Editing a nanobody against urease subunit gamma

Target, bacterial urease subunit gamma: MKLNYPESIAYISSELMEAARDGKMTVAEMMDWGTKLLTRDQVMEGVPEMIHDVQIECLFPDGNKLVTVHDPIR

Starting nanobody, numbered sequentially rather than by an antibody scheme: QVQLQESGGGLVQAGGSLRLSCAASGSSIDGWVMGWYRQAPGKQRELVAVIEGGSLTYADSVKGRFTISRDNAKNTVYLQMDSLRPEDTAVYYCNAFNLLEPNTTYWGQGTQVTVSS

The two are predicted to dock like this:
């Protein structure tokens, strides 16, 4: 089943927040990893081109940090 | 539980205009992410426009011709479609998403738009 626009953002956001809580990646590593969470064939047509950024304040073990993933669906 | 009902589809000549409506019942859609999608025969359903708060986003193929809007008092979302082309022919679907319920989306049954050349 292909994800629509808000489902895609919610999925990416959830994965980033969980990964931040685990504390095993830096912000930079998560920004790169965030581009690998969904592929074009997992989402509805048009969704990749219309999601430009996903920006989430994530809780890491050492505090809140802003994670921005540019063009997350490639 | 939310029900969505689209209306306003029909047959129109190229260059014409239509306004689609998506009336929601069962809950207020204030603050929800609302969108219009379309599916032409033999094609996959595709995203057309999204409204979230004051943010409006459009597919490149419809920019400048289509306008998404909402009227929270009527619990309704609209898609104004101007300068219609035969390529816009499709069933148009309304979608609603409450960020507080991220595992649930709601779809309408669709309304047919047919643009003749």

All structures and outcomes here are computed rather than measured, with each effect inferred by comparing predicted interfaces.

1. Problem: With the starting nanobody as the template, what follows from changing its phenylalanine-free positions, tyrosine 58 to phenylalanine, leucine 99 to threonine and threonine 105 to asparagine? Solution: Enhanced predicted binding. In the binder's CDR3 loop, Thr105 hydrogen-bonds to target Glu7, while Asn105 bonds to both Glu7 and Asn4. Binder Phe97 also gains packing against Glu7. Positions 58 and 99 make little or no contact, so the amide plausibly helps, though it is not tested alone. This variant becomes the template.

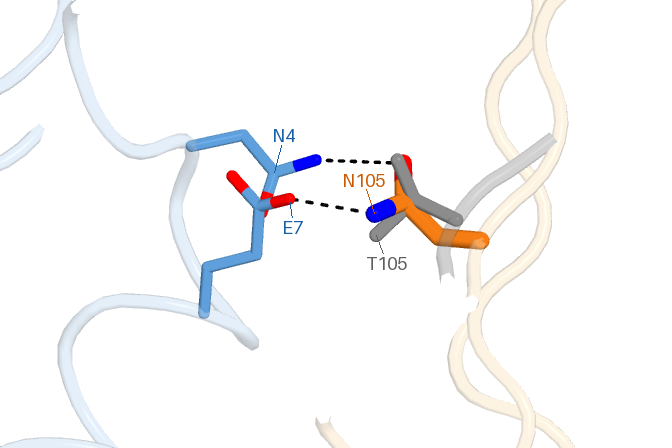
Threonine 105 to asparagine beside target Asn4 and Glu7, with the old side chain gray, the new orange and the target's residues blue. Throughout, dashed lines are the polar contacts of just the one model drawn; the text counts only contacts that most of the models share.

2. Problem: Do alanine 59 to glycine and asparagine 95 to methionine make a better, worse or equivalent binder? Solution: About equivalent, as modelled. Position 59 loses its faint contact with target Met50. Position 95 trades a hydrogen bond to target Asn4 for packing against Met31 in a different pose, perhaps an even exchange. The template stays.

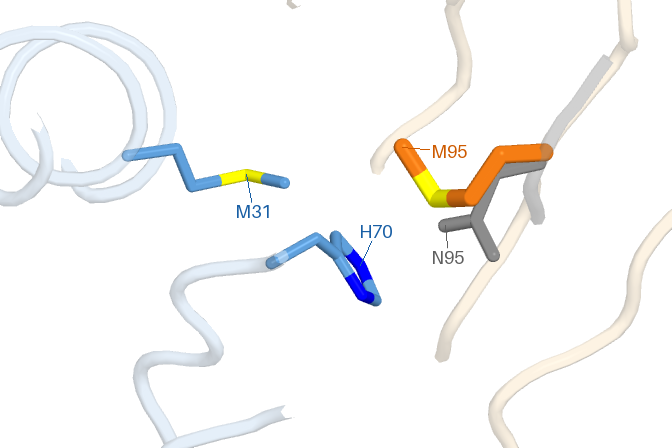
Asparagine 95 to methionine near target Met31 and His70, with the template overlaid on the variant's pose.

3. Problem: What would you expect from threonine 57 to valine, phenylalanine 97 to threonine and asparagine 105 to arginine? Solution: Weaker predicted binding. Val57 adds contact with target Tyr5, and Thr97 exchanges packing against target Glu7 for a hydrogen bond to Asn4. Arg105 gives up Asn4 but forms a salt bridge with Glu7 and bonds to the target's Lys2 backbone. These reasonable-looking contacts do not explain the decline.

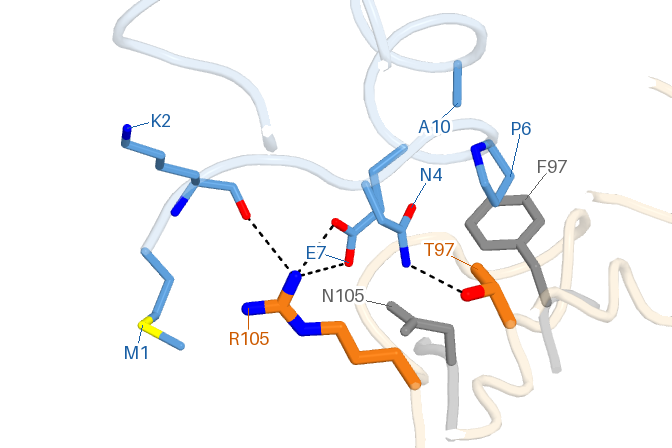
Asparagine 105 to arginine and phenylalanine 97 to threonine near target Lys2, Asn4 and Glu7.

4. Problem: Do valine 33 to proline and valine 50 to lysine improve on the template? Solution: No, predicted binding declines sharply, and no reliable pose emerges. The valines rest against target Pro6 and Tyr5, respectively. Proline may distort the backbone, while lysine may bury a charge.

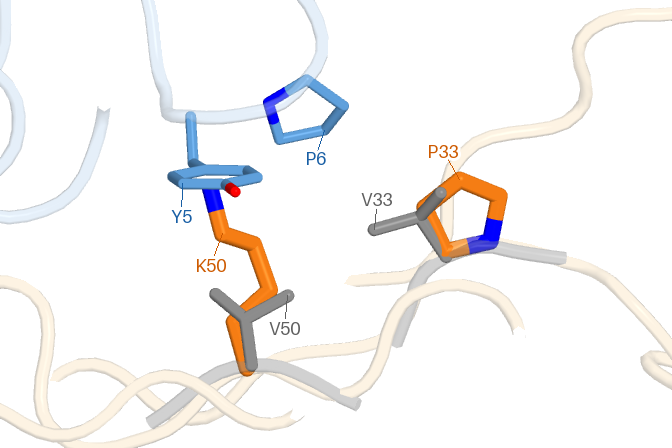
Valine 50 to lysine and valine 33 to proline in the template's pose, near target Tyr5 and Pro6.

5. Problem: How do phenylalanine 58 to threonine and asparagine 95 to tyrosine affect binding? Solution: Reduced binding is predicted. The pose changes, and position 58 grazes target Asp32 instead of Met50. Tyr95 leaves target Asn4, packs against Met31 and His70, and hydrogen-bonds to the latter. Like methionine, it may be too large for the original site.

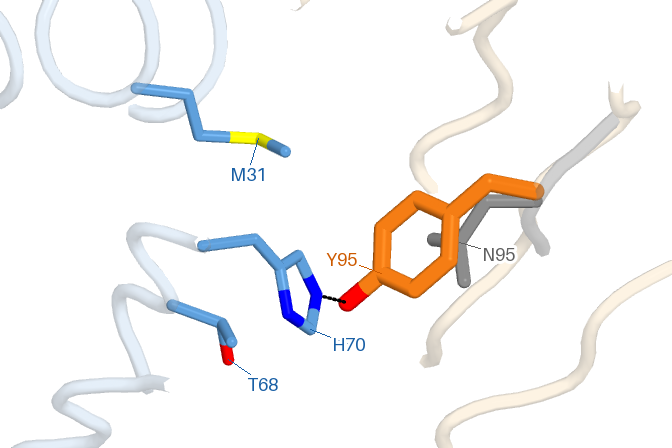
Asparagine 95 to tyrosine near target Met31 and His70, with the template overlaid on the variant's pose.

6. Problem: Evaluate phenylalanine 58 to asparagine, proline 102 to leucine and asparagine 105 to arginine: better, worse or equivalent? Solution: A far worse predicted binder, with no dependable pose. In the template, only Asn105 among these makes firm contacts, so losing its bonds to target Asn4 and Glu7 is a plausible cause.

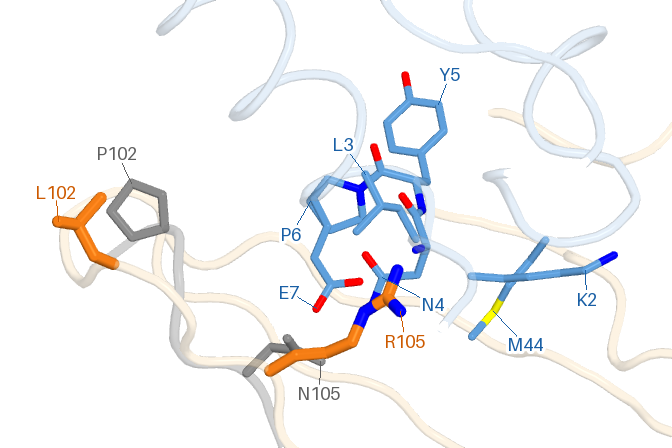
Asparagine 105 to arginine and proline 102 to leucine in the template's pose, near target Asn4 and Glu7.

7. Problem: What should valine 50 to aspartate and phenylalanine 97 to tryptophan do to binding? Solution: They are predicted to weaken it greatly, leaving the pose uncertain. Aspartate puts a charge where valine meets the ring of target Tyr5, and tryptophan may crowd target Pro6 and Glu7, which Phe97 contacts.

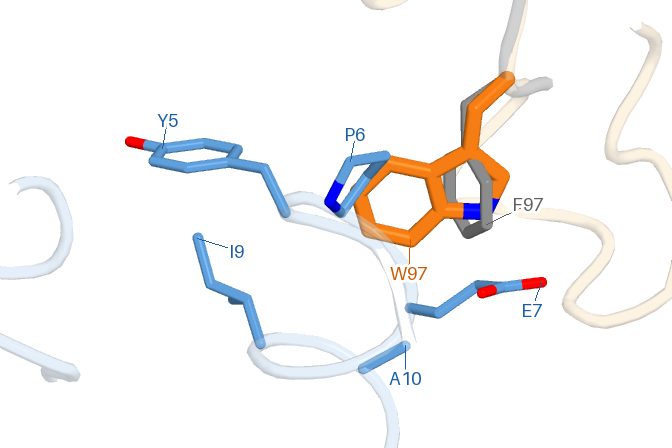
Phenylalanine 97 to tryptophan in the template's pose, near target Pro6 and Glu7.

8. Problem: Does binding improve with alanine 59 to phenylalanine and phenylalanine 97 to tryptophan? Solution: No, modelled binding falls steeply, without a convincing pose. Both edits add bulk, near target Met50 and Pro6 respectively. This second loss with Trp97 suggests limited room, though neither variant isolates it.

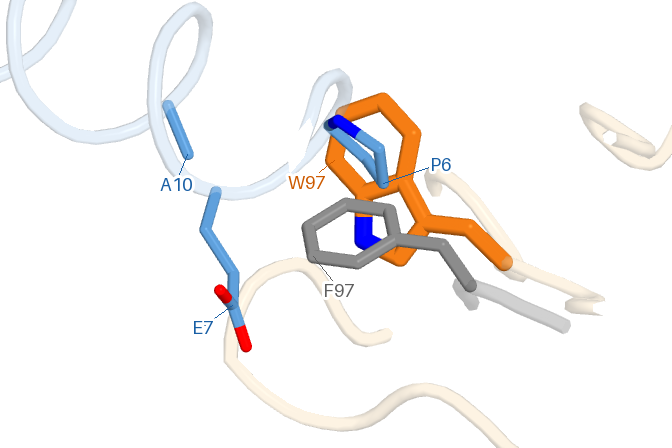
Phenylalanine 97 to tryptophan near target Pro6, Glu7 and Ala10.

9. Problem: What is the consequence of valine 33 to threonine, asparagine 95 to aspartate and phenylalanine 97 to histidine? Solution: Greatly reduced predicted binding, with no trustworthy placement. Two hydrophobic neighbours of target Pro6 become more polar, and the partner of target Asn4 becomes charged. Any of these could contribute.

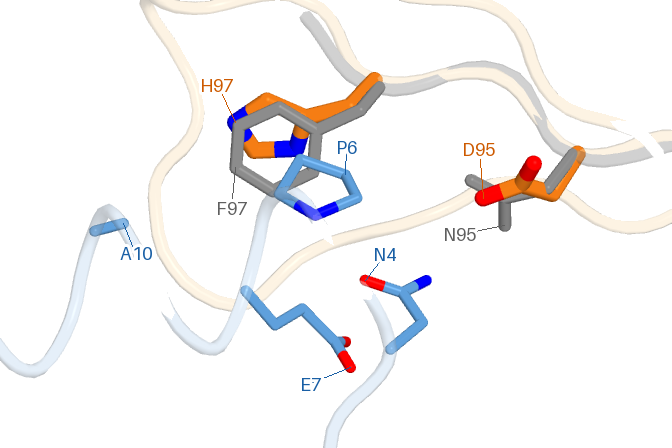
Phenylalanine 97 to histidine and asparagine 95 to aspartate in the template's pose, near target Asn4 and Pro6.

10. Problem: Is the binder better, worse or equivalent with valine 50 to phenylalanine and proline 102 to isoleucine? Solution: Worse, by prediction. In a different pose, position 50 leaves target Tyr5 for Ala28 and Met31, while the previously free position 102 meets target Leu66. A large ring may not fit beside Tyr5.

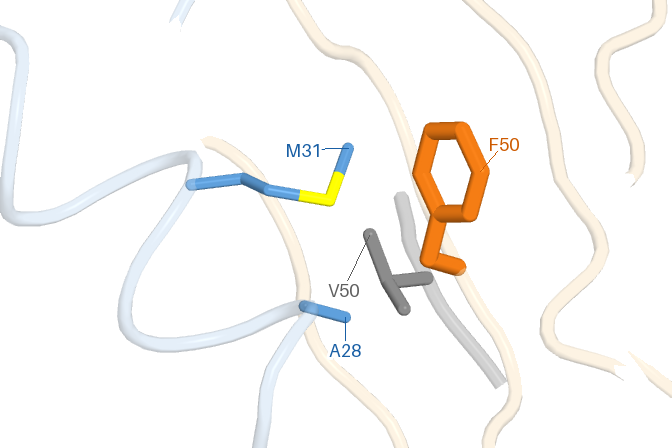
Valine 50 to phenylalanine near target Ala28 and Met31, with the template overlaid on the variant's pose.

11. Problem: What would you expect from phenylalanine 97 to glycine and proline 102 to serine? Solution: Much stronger predicted binding. Phe97 lies against target Pro6 and Glu7, whereas Gly97 only grazes Pro6, and position 102 still has no steady contact. Binder Thr99 now packs against Pro6, Val33 shifts from Pro6 to target Tyr5, and binder Glu52 hydrogen-bonds to Tyr5. Removing the ring may let these neighbours settle, though replacing proline could also relax the loop. This variant becomes the template.

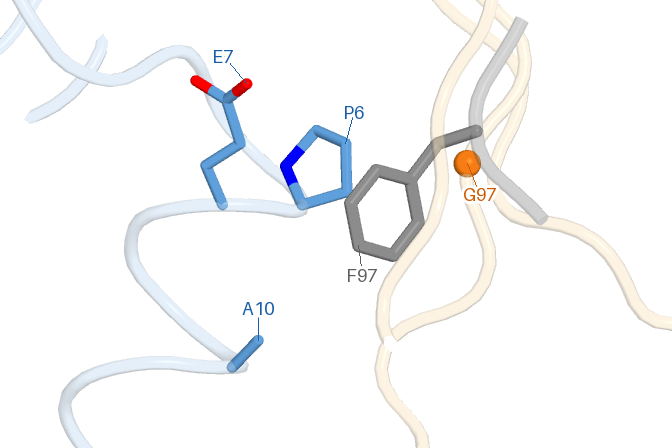
Phenylalanine 97 to glycine near target Pro6, Glu7 and Ala10.

12. Problem: Do phenylalanine 58 to tyrosine and asparagine 98 to serine improve on the template? Solution: No, predicted binding is on a par. Either ring only brushes target Met50, and Ser98 gains just faint contact with target Pro6 and Ala10. Both positions seem peripheral, and the template stays.

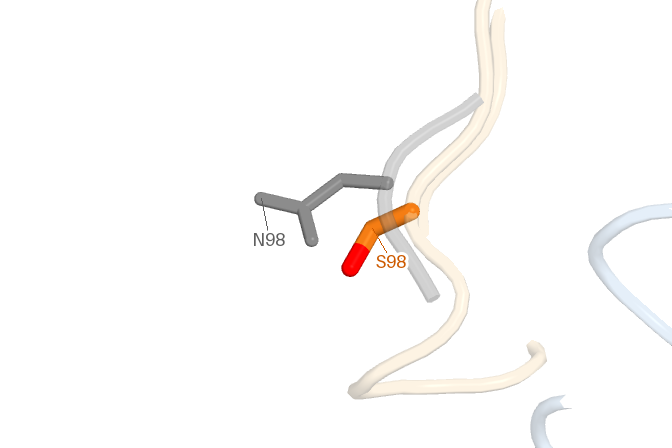
Asparagine 98 to serine, with no target residue near enough to draw.

13. Problem: How do threonine 99 to glutamate and asparagine 105 to valine affect binding? Solution: Computed binding is greatly reduced, and the pose is unresolved. Glutamate brings charge to where Thr99 meets nonpolar target Pro6 and Ile9. Valine's side chain cannot replace the hydrogen bonds to target Asn4 and Glu7. Either mismatch could matter.

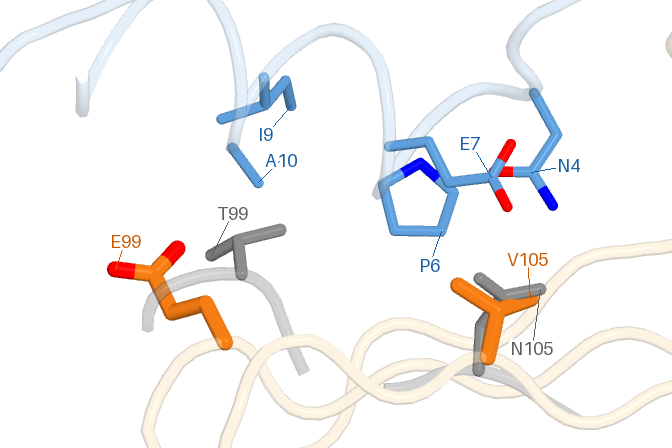
Asparagine 105 to valine and threonine 99 to glutamate in the template's pose, near target Asn4, Glu7 and Ile9.

14. Problem: Evaluate valine 50 to threonine, glutamate 52 to lysine and alanine 59 to glycine: better, worse or equivalent? Solution: Far worse as modelled, with no reliable pose. Val50 packs against target Tyr5 and Glu52 hydrogen-bonds to it, so added polarity and reversed charge may disrupt that site. Gly59, tolerated in variant 2, is less suspect.

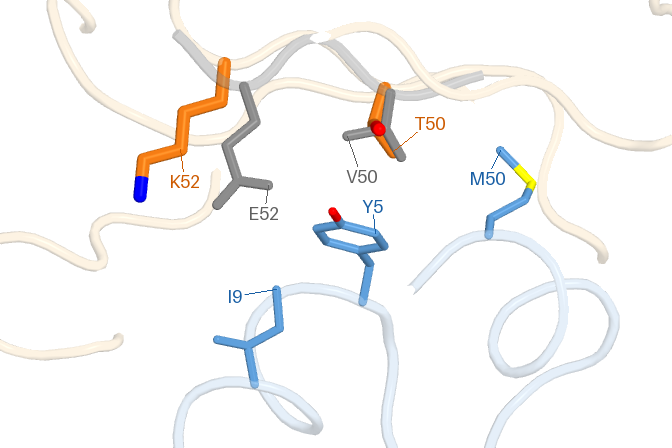
Valine 50 to threonine and glutamate 52 to lysine in the template's pose, near target Tyr5.

15. Problem: What should threonine 57 to methionine, asparagine 103 to tyrosine and asparagine 105 to lysine do to binding? Solution: They are predicted to weaken it greatly. Met57 keeps contact with target Met50 and, like binder Glu52, gains packing against Tyr5, while position 103 stays free. Lys105 still touches target Glu7 but lacks the hydrogen bonds to it and Asn4, a loss that may outweigh the added packing.

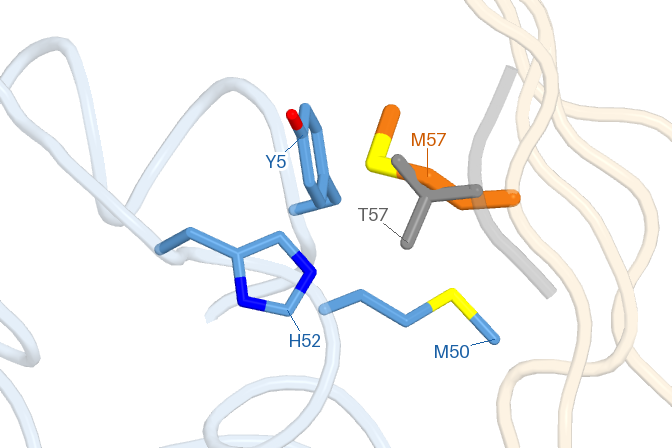
Threonine 57 to methionine near target Tyr5, Met50 and His52.

16. Problem: Does binding improve with threonine 57 to phenylalanine, threonine 99 to isoleucine and asparagine 105 to threonine? Solution: No, predicted binding drops sharply, with no credible pose. Phe57 may crowd target Met50, and Ile99 may crowd target Pro6 and Ile9. Thr105 restores a residue that lacks the bond to target Asn4 in the starting design.

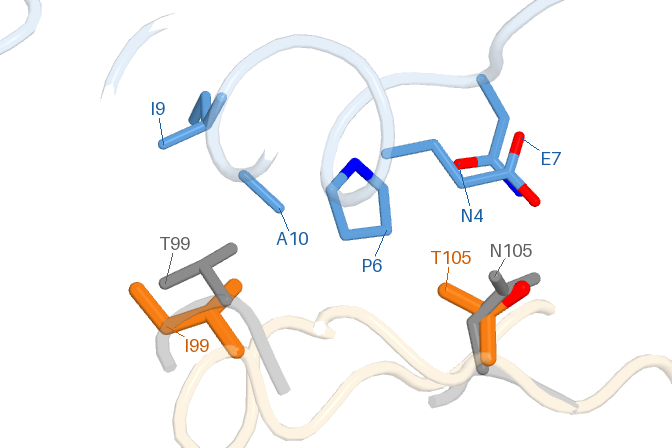
Threonine 99 to isoleucine and asparagine 105 to threonine in the template's pose, near target Asn4, Pro6 and Ile9.

17. Problem: What is the consequence of serine 102 to tyrosine and threonine 104 to aspartate? Solution: Enhanced predicted binding. Ser102 has no steady contact, but tyrosine's broad ring reaches target Leu3 and Glu7. Position 104 remains free, and binder Asn105 loses its hydrogen bond to Glu7. The new packing plausibly more than compensates, though Asp104 could help indirectly. This variant becomes the template.

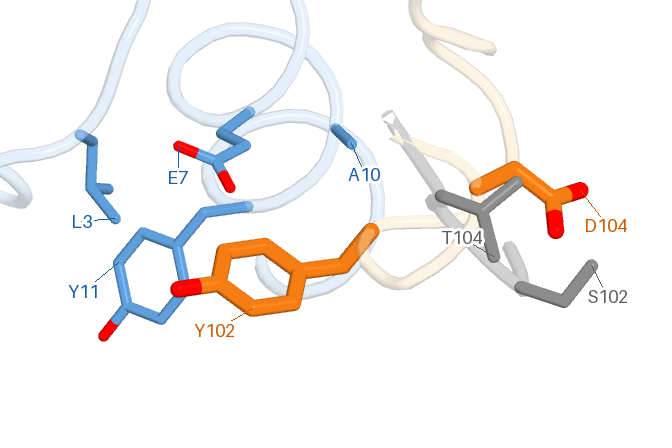
Serine 102 to tyrosine and threonine 104 to aspartate near target Leu3 and Glu7, with the preceding template overlaid on the variant's pose.

18. Problem: Do threonine 57 to isoleucine, phenylalanine 58 to leucine and asparagine 95 to proline make a better, worse or equivalent binder? Solution: Far worse by prediction, with an uncertain pose. The first two edits reshape the surface beside target Met50. Proline removes the amide that bonds to target Asn4 and may strain the binder's backbone.

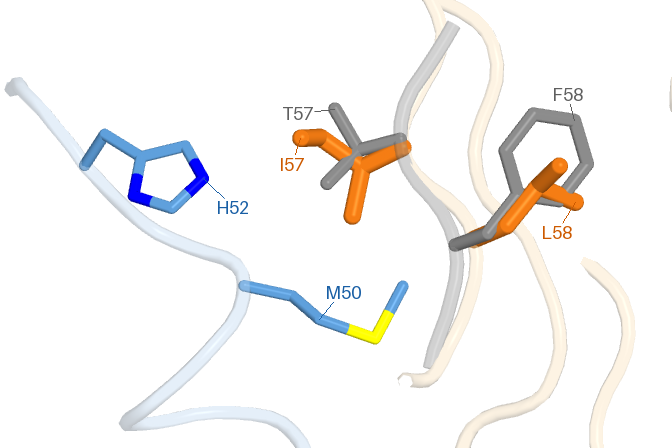
Threonine 57 to isoleucine and phenylalanine 58 to leucine in the template's pose, near target Met50 and His52.

The best design is variant 17, predicted to bind far better than the start. It carries Phe58, Gly97, Thr99, Tyr102, Asp104 and Asn105.

Final sequence: QVQLQESGGGLVQAGGSLRLSCAASGSSIDGWVMGWYRQAPGKQRELVAVIEGGSLTFADSVKGRFTISRDNAKNTVYLQMDSLRPEDTAVYYCNAGNTLEYNDNYWGQGTQVTVSS

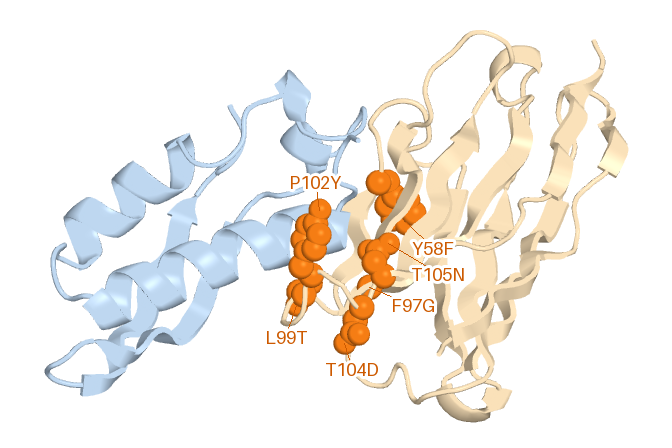
The final complex, with the target pale blue, the binder pale orange and side chains that differ from the start as orange spheres.

The predictions favor a binder that covers target residues Lys2 to Ile9 and the patch from Met44 to Met50. The unedited framework supplies much of this interface. Binder Tyr37 and Trp107 pack against target Asn4 and Met44, and binder Gln44 hydrogen-bonds to Lys2. Binder Leu47 lies against target Tyr5, Val47 and Met50 while making a backbone hydrogen bond with Glu45.

In the binder's loops, the predictions favor compact side chains: valines at 33 and 50 against target Tyr5, threonine at 57 against Met50, and threonine at 99 against Pro6 and Ile9, with glycine at 97 apparently leaving room. They also favor neutral amides at 95 and 105 to hydrogen-bond with target Asn4, and tyrosine at 102 against Leu3 and Glu7. They argue against charge or bulk at binder position 50, tryptophan at 97, proline at 33 or 95, and long basic side chains at 105. Because every variant combines edits, each of these preferences remains an inference.